The target was a bacterial single-stranded DNA-binding protein: MNTIIITGNLVRDPEIRQLQSGKTVCNFTIANSRKWKNEYGDEQEDVCFIDCKAFGRTAETIGQYLKKGRPVLIDGRITQDKWQDENGNNRSKHVITVGRFEFIGCKDNGGAE

The starting antibody Fv, numbered sequentially along each chain, was: VH: QVQLVQSGAEVKKPGSSVKVSCKASGGDLFVDTISWVRQAPGQGLEWMGWILKVVDLTNYAQKFQGRVIITADESSNTAYMELNSLKSEDTAVYYCAKSDLNGEFGSSGRIGNDLQIWGQGTMVTVSS VL: DIVLTQTPLSLPVSLGDQASISCRSSQSLLDSNGNSYLHWYLQKPGQSPKLLIYKASNRDSGVPDRFSGSGSGTDFTLKISRVEAEDLGVYFCSQDGRRYRATFGAGTKLELK

The predicted pose of the binder on its target:
């Protein structure tokens, strides 16, 4: 089981591109906040910036309809991106690979599959 | 490097309102905590509130709750502080200041007020 | 509100002296992760405050290593190992550990004898 469900606001406009295969990829980042109480009972707030990636039709829909500041719900899985940098060093990061998404707020429900 | 440039000095009458602007050059106010702090002549510093626009959060000091409105406009990269029902004791220099929450991927943290970058200050004088 | 009490309120020095400024909090600023949310600022005449130390002991970028912060919980100290002319001004401690209600100490004026 690998499932992540999170809400957040887009930090910037999504980055969309086409791979040589013709497959569409969309990269974006969301900001999630949470409220919690510390050991003294005082309310605190955290923010977390989380990278997301989508493919195919989902990527096209996100790139077409989502923009900076837009609230969304992401239903996906955590995956690991791996690459080599300019010096040949192996690099990795964990991202959310989007399965579905939904608009949050007063908008139409024209969103995810 | 990020700079915060504030609007010019204002003279106001008691009972009126003031709206001070704080424009960032460089950086993106959308992803940073922007705080407002004032300093009455010859006095210390007094925190008024903060905004974090990317998650639509604001927080106000209890003393100013109901009188202060802090907003931000992402398209102009400008934050605003509006203080209503002005009194003579509201005469002060008003500062905007920012903390880096850093919009870089994978970062997270507590929203705080370790204020790294400050505007030049805006003198607001309230007199009849 | 959390009260920060700075001592002394005025600190006359000669250039090259060591200076020490105290800040005491009415309540603990320590969280469960070991962070104390106490910060130090310097305000030179006619200028905006500038951050020196964050979270009790971390120097901000570009701050000379003659500045050091120490302490935890309720008692904090800022030390200047060798005072230079550019260090003169008013030093404020501040906290933001409780209820998002930042508060400031009254300030300590570092001035020449």
């Amino acid at each position: 089981m690998n499932t992540i469900i999170i809400t957040g606001n887009l930090v910037r406009d999504p980055e969309i591109r086409q791979l040589q295969s013709g497959k569409t990829v969309c990269n974006f980042t969301i900001a999630n906040s949470r409220k919690w109480k510390n050991e003294y009972g005082d309310e605190q707030e955290d923010v977390c910036f989380i990278d997301c990636k989508a493919f195919g039709r989902t990527a096209e829909t996100i790139g077409q309809y989502l923009k900076k500041g837009r609230p969304v719900l992401i239903d996906g899985r955590i995956t690991q991106d791996k690459w080599q940098d300019e010096n040949g060093n192996n690099r990795s990061k964990h991202v959310i690979t989007v399965g579905r998404f939904e608009f949050i707020g007063c908008k139409d429900n024209g969103g995810a599959e | 490097q990020v700079q915060l440039v504030q609007s010019g000095a204002e003279v106001k009458k008691p009972g009126s309102s003031v709206k001070v602007s704080c424009k960032a050059s460089g950086g993106d106010l959308f992803v940073d905590t922007i705080s407002w702090v004032r300093q009455a002549p010859g006095q210390g510093l007094e925190w008024m509130g903060w905004i974090l626009k990317v998650v639509d959060l604001t927080n106000y000091a209890q003393k100013f709750q109901g009188r202060v409105i802090i907003t931000a406009d992402e398209s102009s990269n400008t934050a605003y502080m509006e203080l209503n029902s002005l009194k003579s004791e509201d005469t002060a220099v008003y500062y905007c200041a920012k903390s880096d929450l850093n919009g870089e991927f994978g970062s997270s943290g507590r929203i705080g007020n370790d204020l790294q970058i400050w505007g030049q200050g805006t003198m607001v004088t309230v007199s009849s | 509100d959390i009260v920060l009490t700075q001592t002394p309120l005025s600190l006359p020095v000669s250039l090259g002296d060591q200076a020490s400024i105290s800040c005491r909090s009415s309540q603990s600023l320590l969280d469960s992760n070991g962070n104390s949310y106490l910060h130090w600022y310097l305000q030179k005449p006619g200028q905006s405050p500038k951050l020196l130390i964050y979270k009790a002991s971390n120097r901000d970028s570009g701050v000379p290593d003659r500045f050091s912060g120490s302490g935890s919980g309720t008692d904090f100290t800022l030390k200047i190992s060798r005072v230079e002319a550019e260090d003169l001004g008013v030093y404020f401690c501040s906290q933001d550990g409780r209820r998002y209600r930042a508060t400031f100490g009254a300030g300590t004026k570092l001035e020449l004898k």

Every structure and binding outcome described here was predicted by computation, not measured.

Heavy L101V+R110Y with light Y100H lowered predicted affinity, so the starting design remained the baseline. Heavy Val101 still lay against target Val47 and Phe49, and light His100 hydrogen-bonded to the target Glu45 backbone, but heavy Tyr110 lost the arginine's bond to target Gln44. Heavy Gly106 and Ser107 also lost their backbone bonds to target Phe49. This suggested a loosened CDR-H3 loop, though no single swap could be blamed.

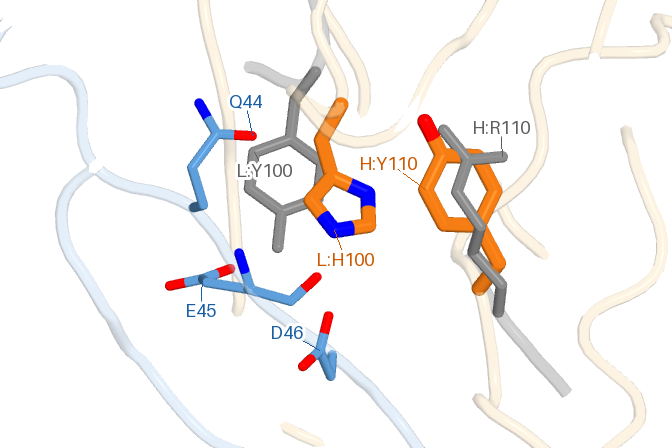
Light Y100H and heavy R110Y near target Gln44, Glu45 and Asp46, with the overlaid old side chains gray, the new ones orange and the target blue. The close-ups each come from a single predicted structure, whose polar contacts are dashed; only those that persist from model to model count as bonds in the text.

Light Y100G was predicted to bind more tightly and became the baseline. The tyrosine in CDR-L3 had rested on target Glu43 and Glu45, whereas glycine only grazed target Glu43 and Gln44. Heavy Ile111 gained contact with target Asp46, while heavy Leu57 left target Glu45. Removing the ring may have let the neighboring loops settle better against this acidic strand.

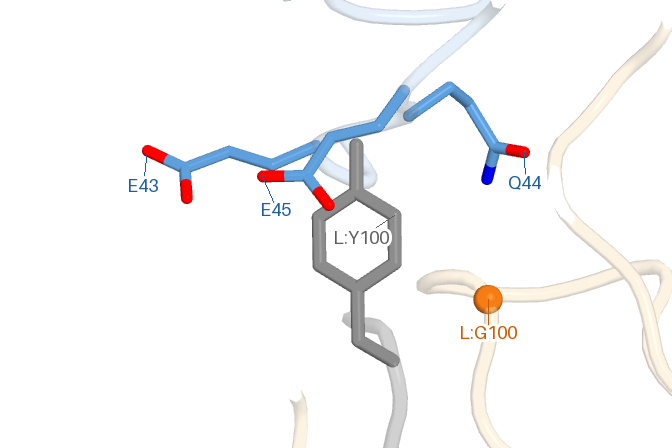
Light Y100G beside target Glu43, Gln44 and Glu45.

Modelled with the target, heavy F105L with light S28V seemed a stronger binder, and both swaps were kept. Heavy Phe105 had touched target Ile50 and His94, but leucine found no lasting partner. In CDR-L1, light Val28 replaced a hydrogen bond to target Tyr40 with nonpolar packing, which suits an aromatic ring. The gain, not assignable to either swap alone, came despite a lost salt bridge between heavy Glu74 and target Lys68.

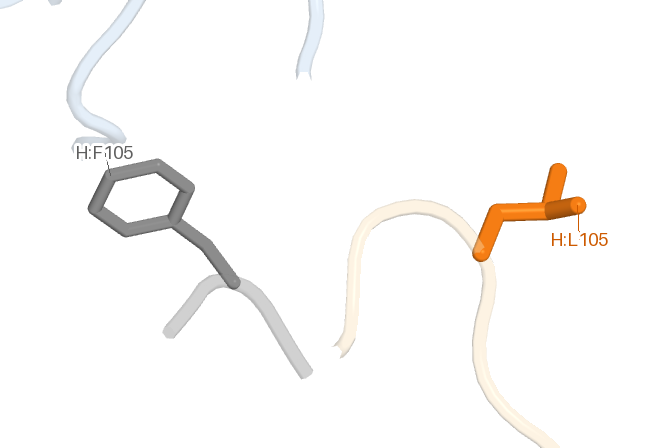
Heavy F105L, with the old binder laid onto the new pose.

Heavy L105S+S107V+G109V raised predicted affinity and became the new baseline. Heavy Ser105 hydrogen-bonded to the backbone of target Asp51, and heavy Gly106 gained a backbone bond to target Phe49. Heavy Val107 only brushed the target, while heavy Val109 kept the backbone bond to target Val47. Valine favors an extended backbone, so the swaps together may have helped CDR-H3 pair with the target strand.

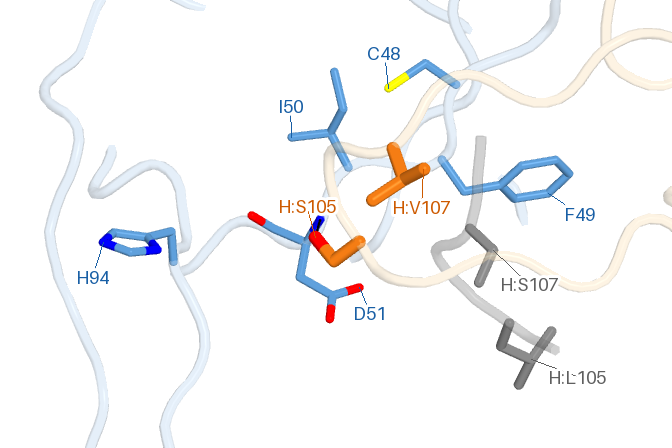
Heavy L105S and S107V along target Cys48 to Asp51 and His94, with the old binder overlaid.

Light R98K was predicted to bind more loosely than the baseline and was dropped. Lysine preserved the salt bridge to target Asp42 but not the packing against target Tyr40, which also lost its hydrogen bond to the light Leu30 backbone. A new salt bridge from light Arg99 to target Glu43 did not make up the difference. Arginine's flat guanidinium group apparently offered something beyond charge.

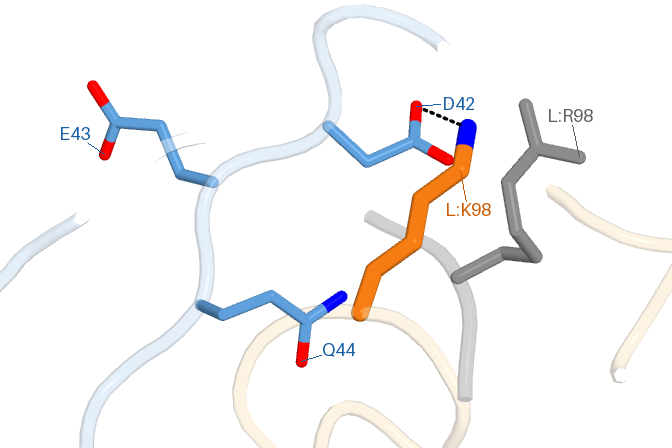
Light R98K near target Asp42, Glu43 and Gln44, with the old binder overlaid.

The modelled heavy V55L mutant seemed no different as a binder and was not kept. In CDR-H2, valine had touched target Ala31 and Ser33, and leucine also reached target Asn9, Asn32 and Val47. Losses elsewhere, including the contact of heavy Ile111 with target Asp46, may have offset the wider footprint.

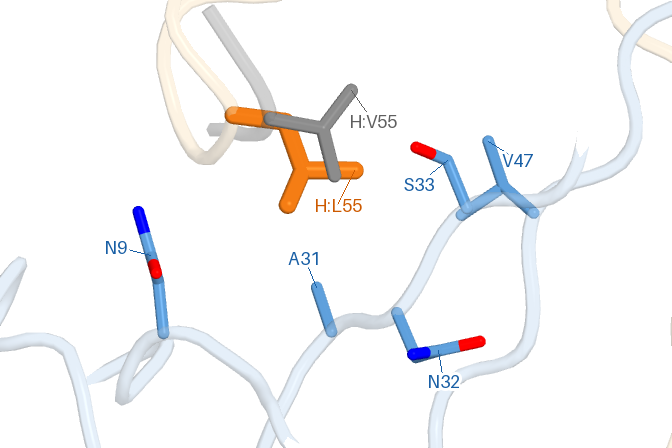
Heavy V55L among target Asn9, Ala31, Asn32, Ser33 and Val47.

Against the baseline, light S36N+R98H lowered predicted affinity and was discarded. Light position 36 had no stable target contact before or after. Light His98 exchanged the salt bridge to target Asp42 for a hydrogen bond and lost target Tyr40. The shorter, mostly neutral histidine was the likelier cause, although it was not tested alone.

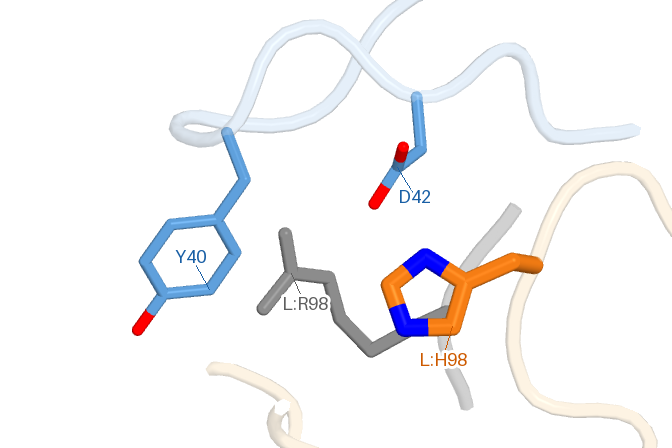
Light R98H beside target Tyr40 and Asp42.

Heavy S108P was computed to bind on par with the baseline, which stood. Proline settled against target Asp46 and Cys48, which serine had only skimmed. CDR-H3 seemed to accommodate the rigid ring without profiting from it.

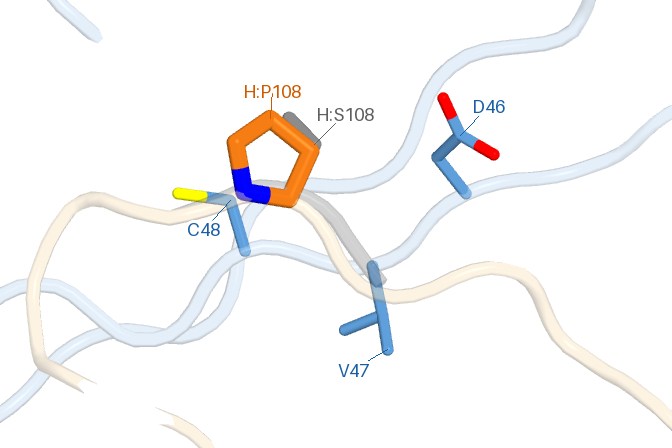
Heavy S108P against target Asp46, Val47 and Cys48.

In the modelled complex, heavy D56R seemed neither stronger nor weaker and was left out. Aspartate had made glancing contact with target Asn9, while the longer arginine hydrogen-bonded to the target Gly69 backbone. Tolerance of a charge reversal suggested that this CDR-H2 position was peripheral.

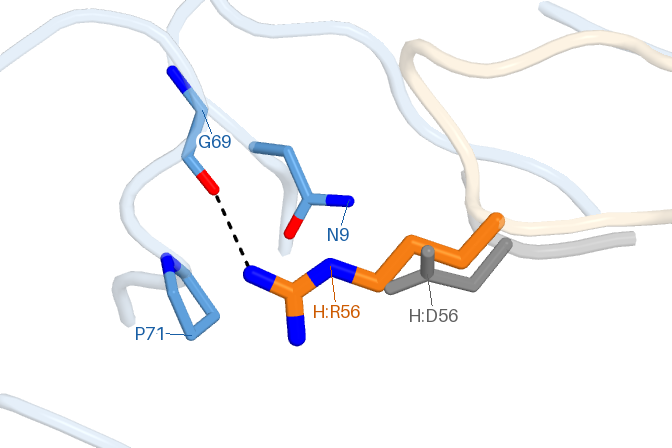
Heavy D56R near target Asn9, Gly69 and Pro71.

Heavy V54A held predicted affinity at about baseline and was not adopted. Alanine retained the backbone hydrogen bond to target Asn9 but gave up packing against target Val11, Ala31 and Phe49. Heavy Val31 gained contact with target Val11 and heavy Asp56 bonded to target Asn9, perhaps compensating for the smaller side chain.

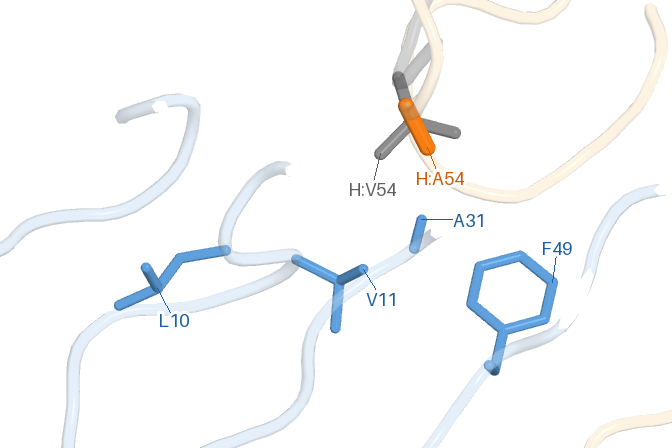
Heavy V54A facing target Leu10, Val11, Ala31 and Phe49.

Heavy S105Y+S108I with light R99Y was predicted to bind far more loosely and was rejected. Heavy Tyr105 reached target Arg12, Thr29 and Phe49 but abandoned target Asp51, while heavy Ile108 packed much as the tolerated proline had. Light Tyr99 lost the salt bridge and backbone bond to target Asp42. Heavy Leu52 also parted from target Val47, and light Leu30 from target Tyr40, suggesting that the combined swaps had shifted the wider interface.

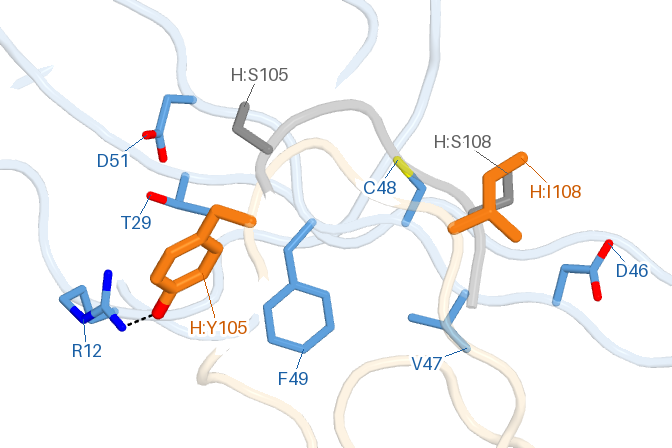
Heavy S105Y and S108I near target Arg12, Thr29, Asp46, Cys48, Phe49 and Asp51.

The heavy G106F mutant, as modelled, seemed to bind no differently, leaving the baseline unchanged. Phenylalanine kept the backbone bond to target Phe49 and added packing against target Ile50, His94, Val95 and Ile96. The contacts did not explain why this extra surface brought no benefit.

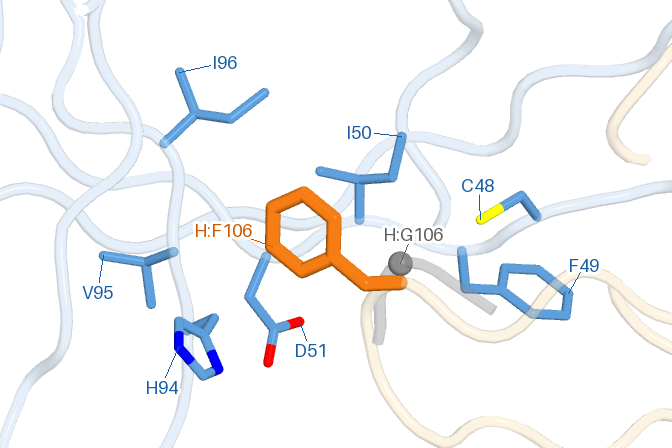
Heavy G106F beside target Phe49, Ile50, His94, Val95 and Ile96.

Heavy V55H+S108H+I111F sharply lowered predicted affinity and was set aside. Heavy Val55 had sat against target Ala31 and Ser33, heavy Ser108 had made only faint contact, and heavy Ile111 had lain along target Glu45 to Val47. The mutant could not be placed reliably on the target. Three new rings may have crowded the interface, but their separate effects were unknown.

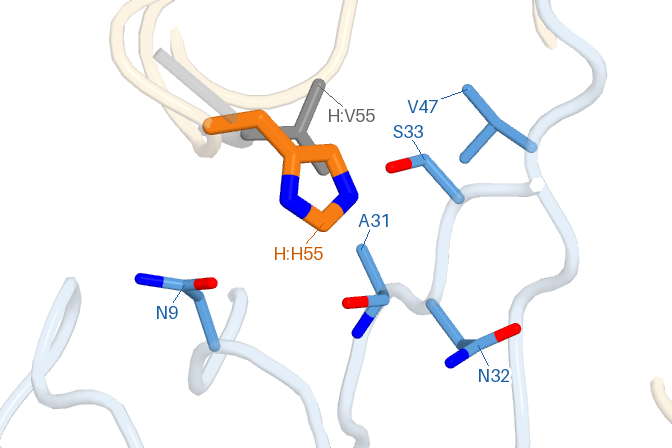
Heavy V55H with target Asn9, Ala31, Asn32, Ser33 and Val47.

Heavy V54R was computed to be a far looser binder and was also dropped. Valine had occupied a nonpolar patch formed by target Val11, Ala31 and Phe49, whereas arginine gave no dependable binding geometry. Since alanine had been tolerated, the trouble was probably excess length, a buried charge or both.

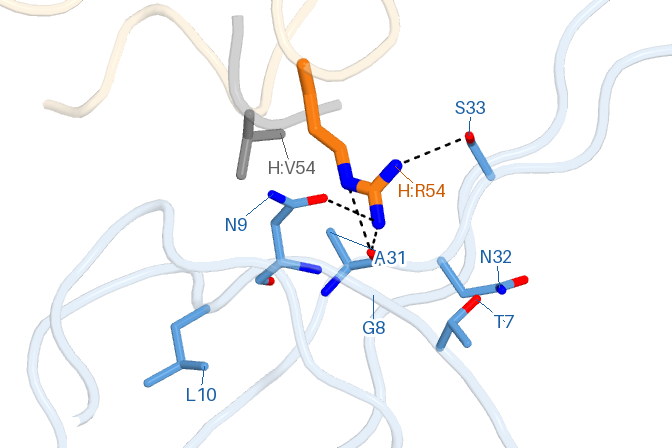
Heavy V54R with target Thr7 to Leu10 and Ala31 to Ser33.

Modelled in the complex, heavy L52I+D56F seemed a weaker binder and was not retained. Heavy Ile52, branching closer to the backbone than leucine, lost contact with target Val47, and heavy Phe56 merely grazed target Asn9 and Gly69. Heavy Asn102 gained contact with target Phe49. The lost leucine packing was a plausible cause, though neither swap was isolated.

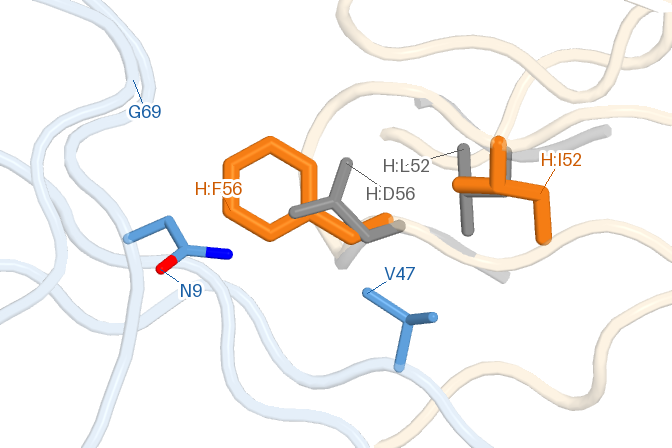
Heavy L52I and D56F near target Asn9, Val47 and Gly69.

Heavy S105T+R110S with light R99A reduced predicted affinity, and the baseline stood. Heavy Thr105 still bonded to target Asp51, while heavy Ser110 bonded to target Asp46 instead of Gln44. Light Ala99 lost the salt bridge to target Asp42, and light Leu30 lost its bond to target Tyr40. Removing two positive charges beside an acidic stretch may have contributed.

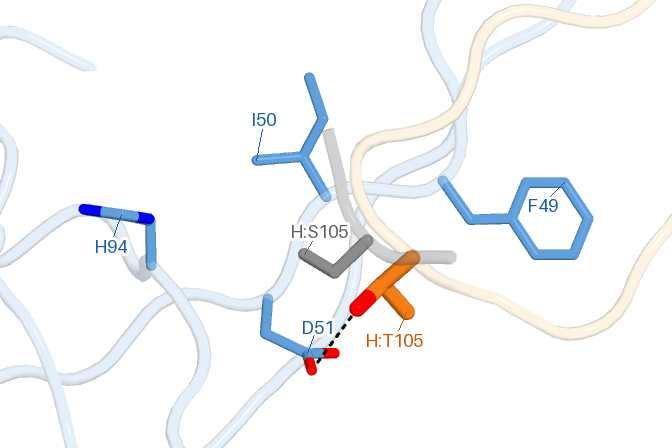
Heavy S105T beside target Phe49, Ile50, Asp51 and His94.

Light R99N was predicted to bind on par with the baseline and was not carried forward. Asparagine gave up both the salt bridge and the backbone bond to target Asp42, keeping only faint contacts. Light Arg99 thus appeared dispensable, perhaps because light Arg98 already engaged the same carboxylate.

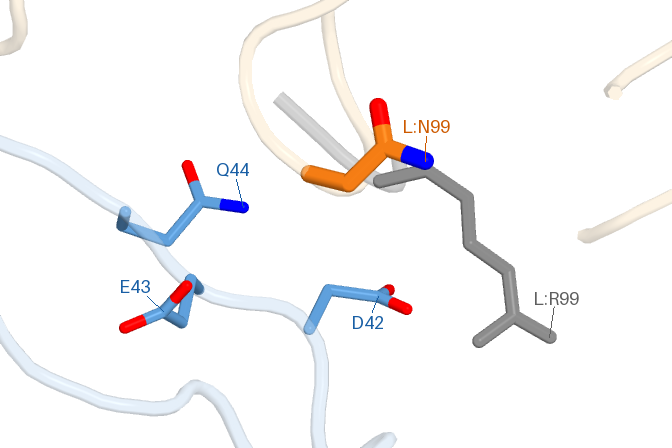
Light R99N near target Asp42, Glu43 and Gln44.

The best design carried heavy F105S+S107V+G109V and light S28V+Y100G. It was predicted to bind far better than the start, through a confidently modelled interface. Its sequence was: VH: QVQLVQSGAEVKKPGSSVKVSCKASGGDLFVDTISWVRQAPGQGLEWMGWILKVVDLTNYAQKFQGRVIITADESSNTAYMELNSLKSEDTAVYYCAKSDLNGESGVSVRIGNDLQIWGQGTMVTVSS VL: DIVLTQTPLSLPVSLGDQASISCRSSQVLLDSNGNSYLHWYLQKPGQSPKLLIYKASNRDSGVPDRFSGSGSGTDFTLKISRVEAEDLGVYFCSQDGRRGRATFGAGTKLELK

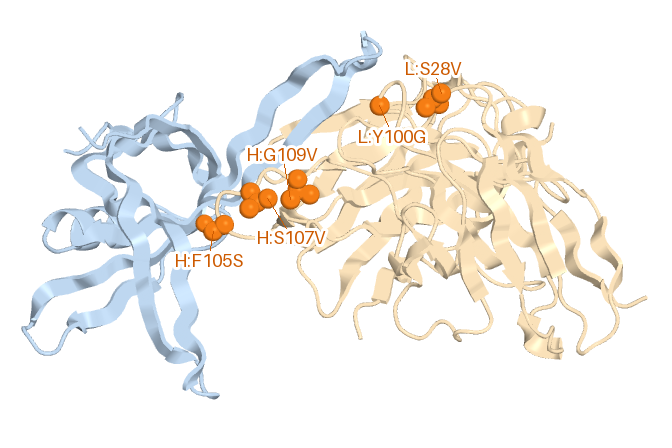
The whole final complex, with the target pale blue, the binder pale orange and side chains that differ from the start as orange spheres.

The predictions favored a CDR-H3 that paired with the target strand, the backbones of heavy positions 106, 109 and 111 bonding to target Phe49, Val47 and Glu45. The preferred combination placed a small, polar serine at heavy 105 with valines at heavy 107 and 109. Nonpolar side chains covered the adjoining surface, with heavy Leu52 and Leu101 on target Val47 and a small residue, valine or alanine, at heavy 54. On the light chain, the models preferred glycine to tyrosine at 100, and an arginine at 98 that met both target Tyr40 and Asp42.

They disfavored arginine at heavy 54, lysine at light 98, and the combinations that added several bulky residues at once. Mutants that separated heavy Leu52 from target Val47, or light Leu30 from target Tyr40, were consistently predicted to be weaker. Extra contacts from single swaps at heavy 55, 56, 106 or 108 brought no predicted gain.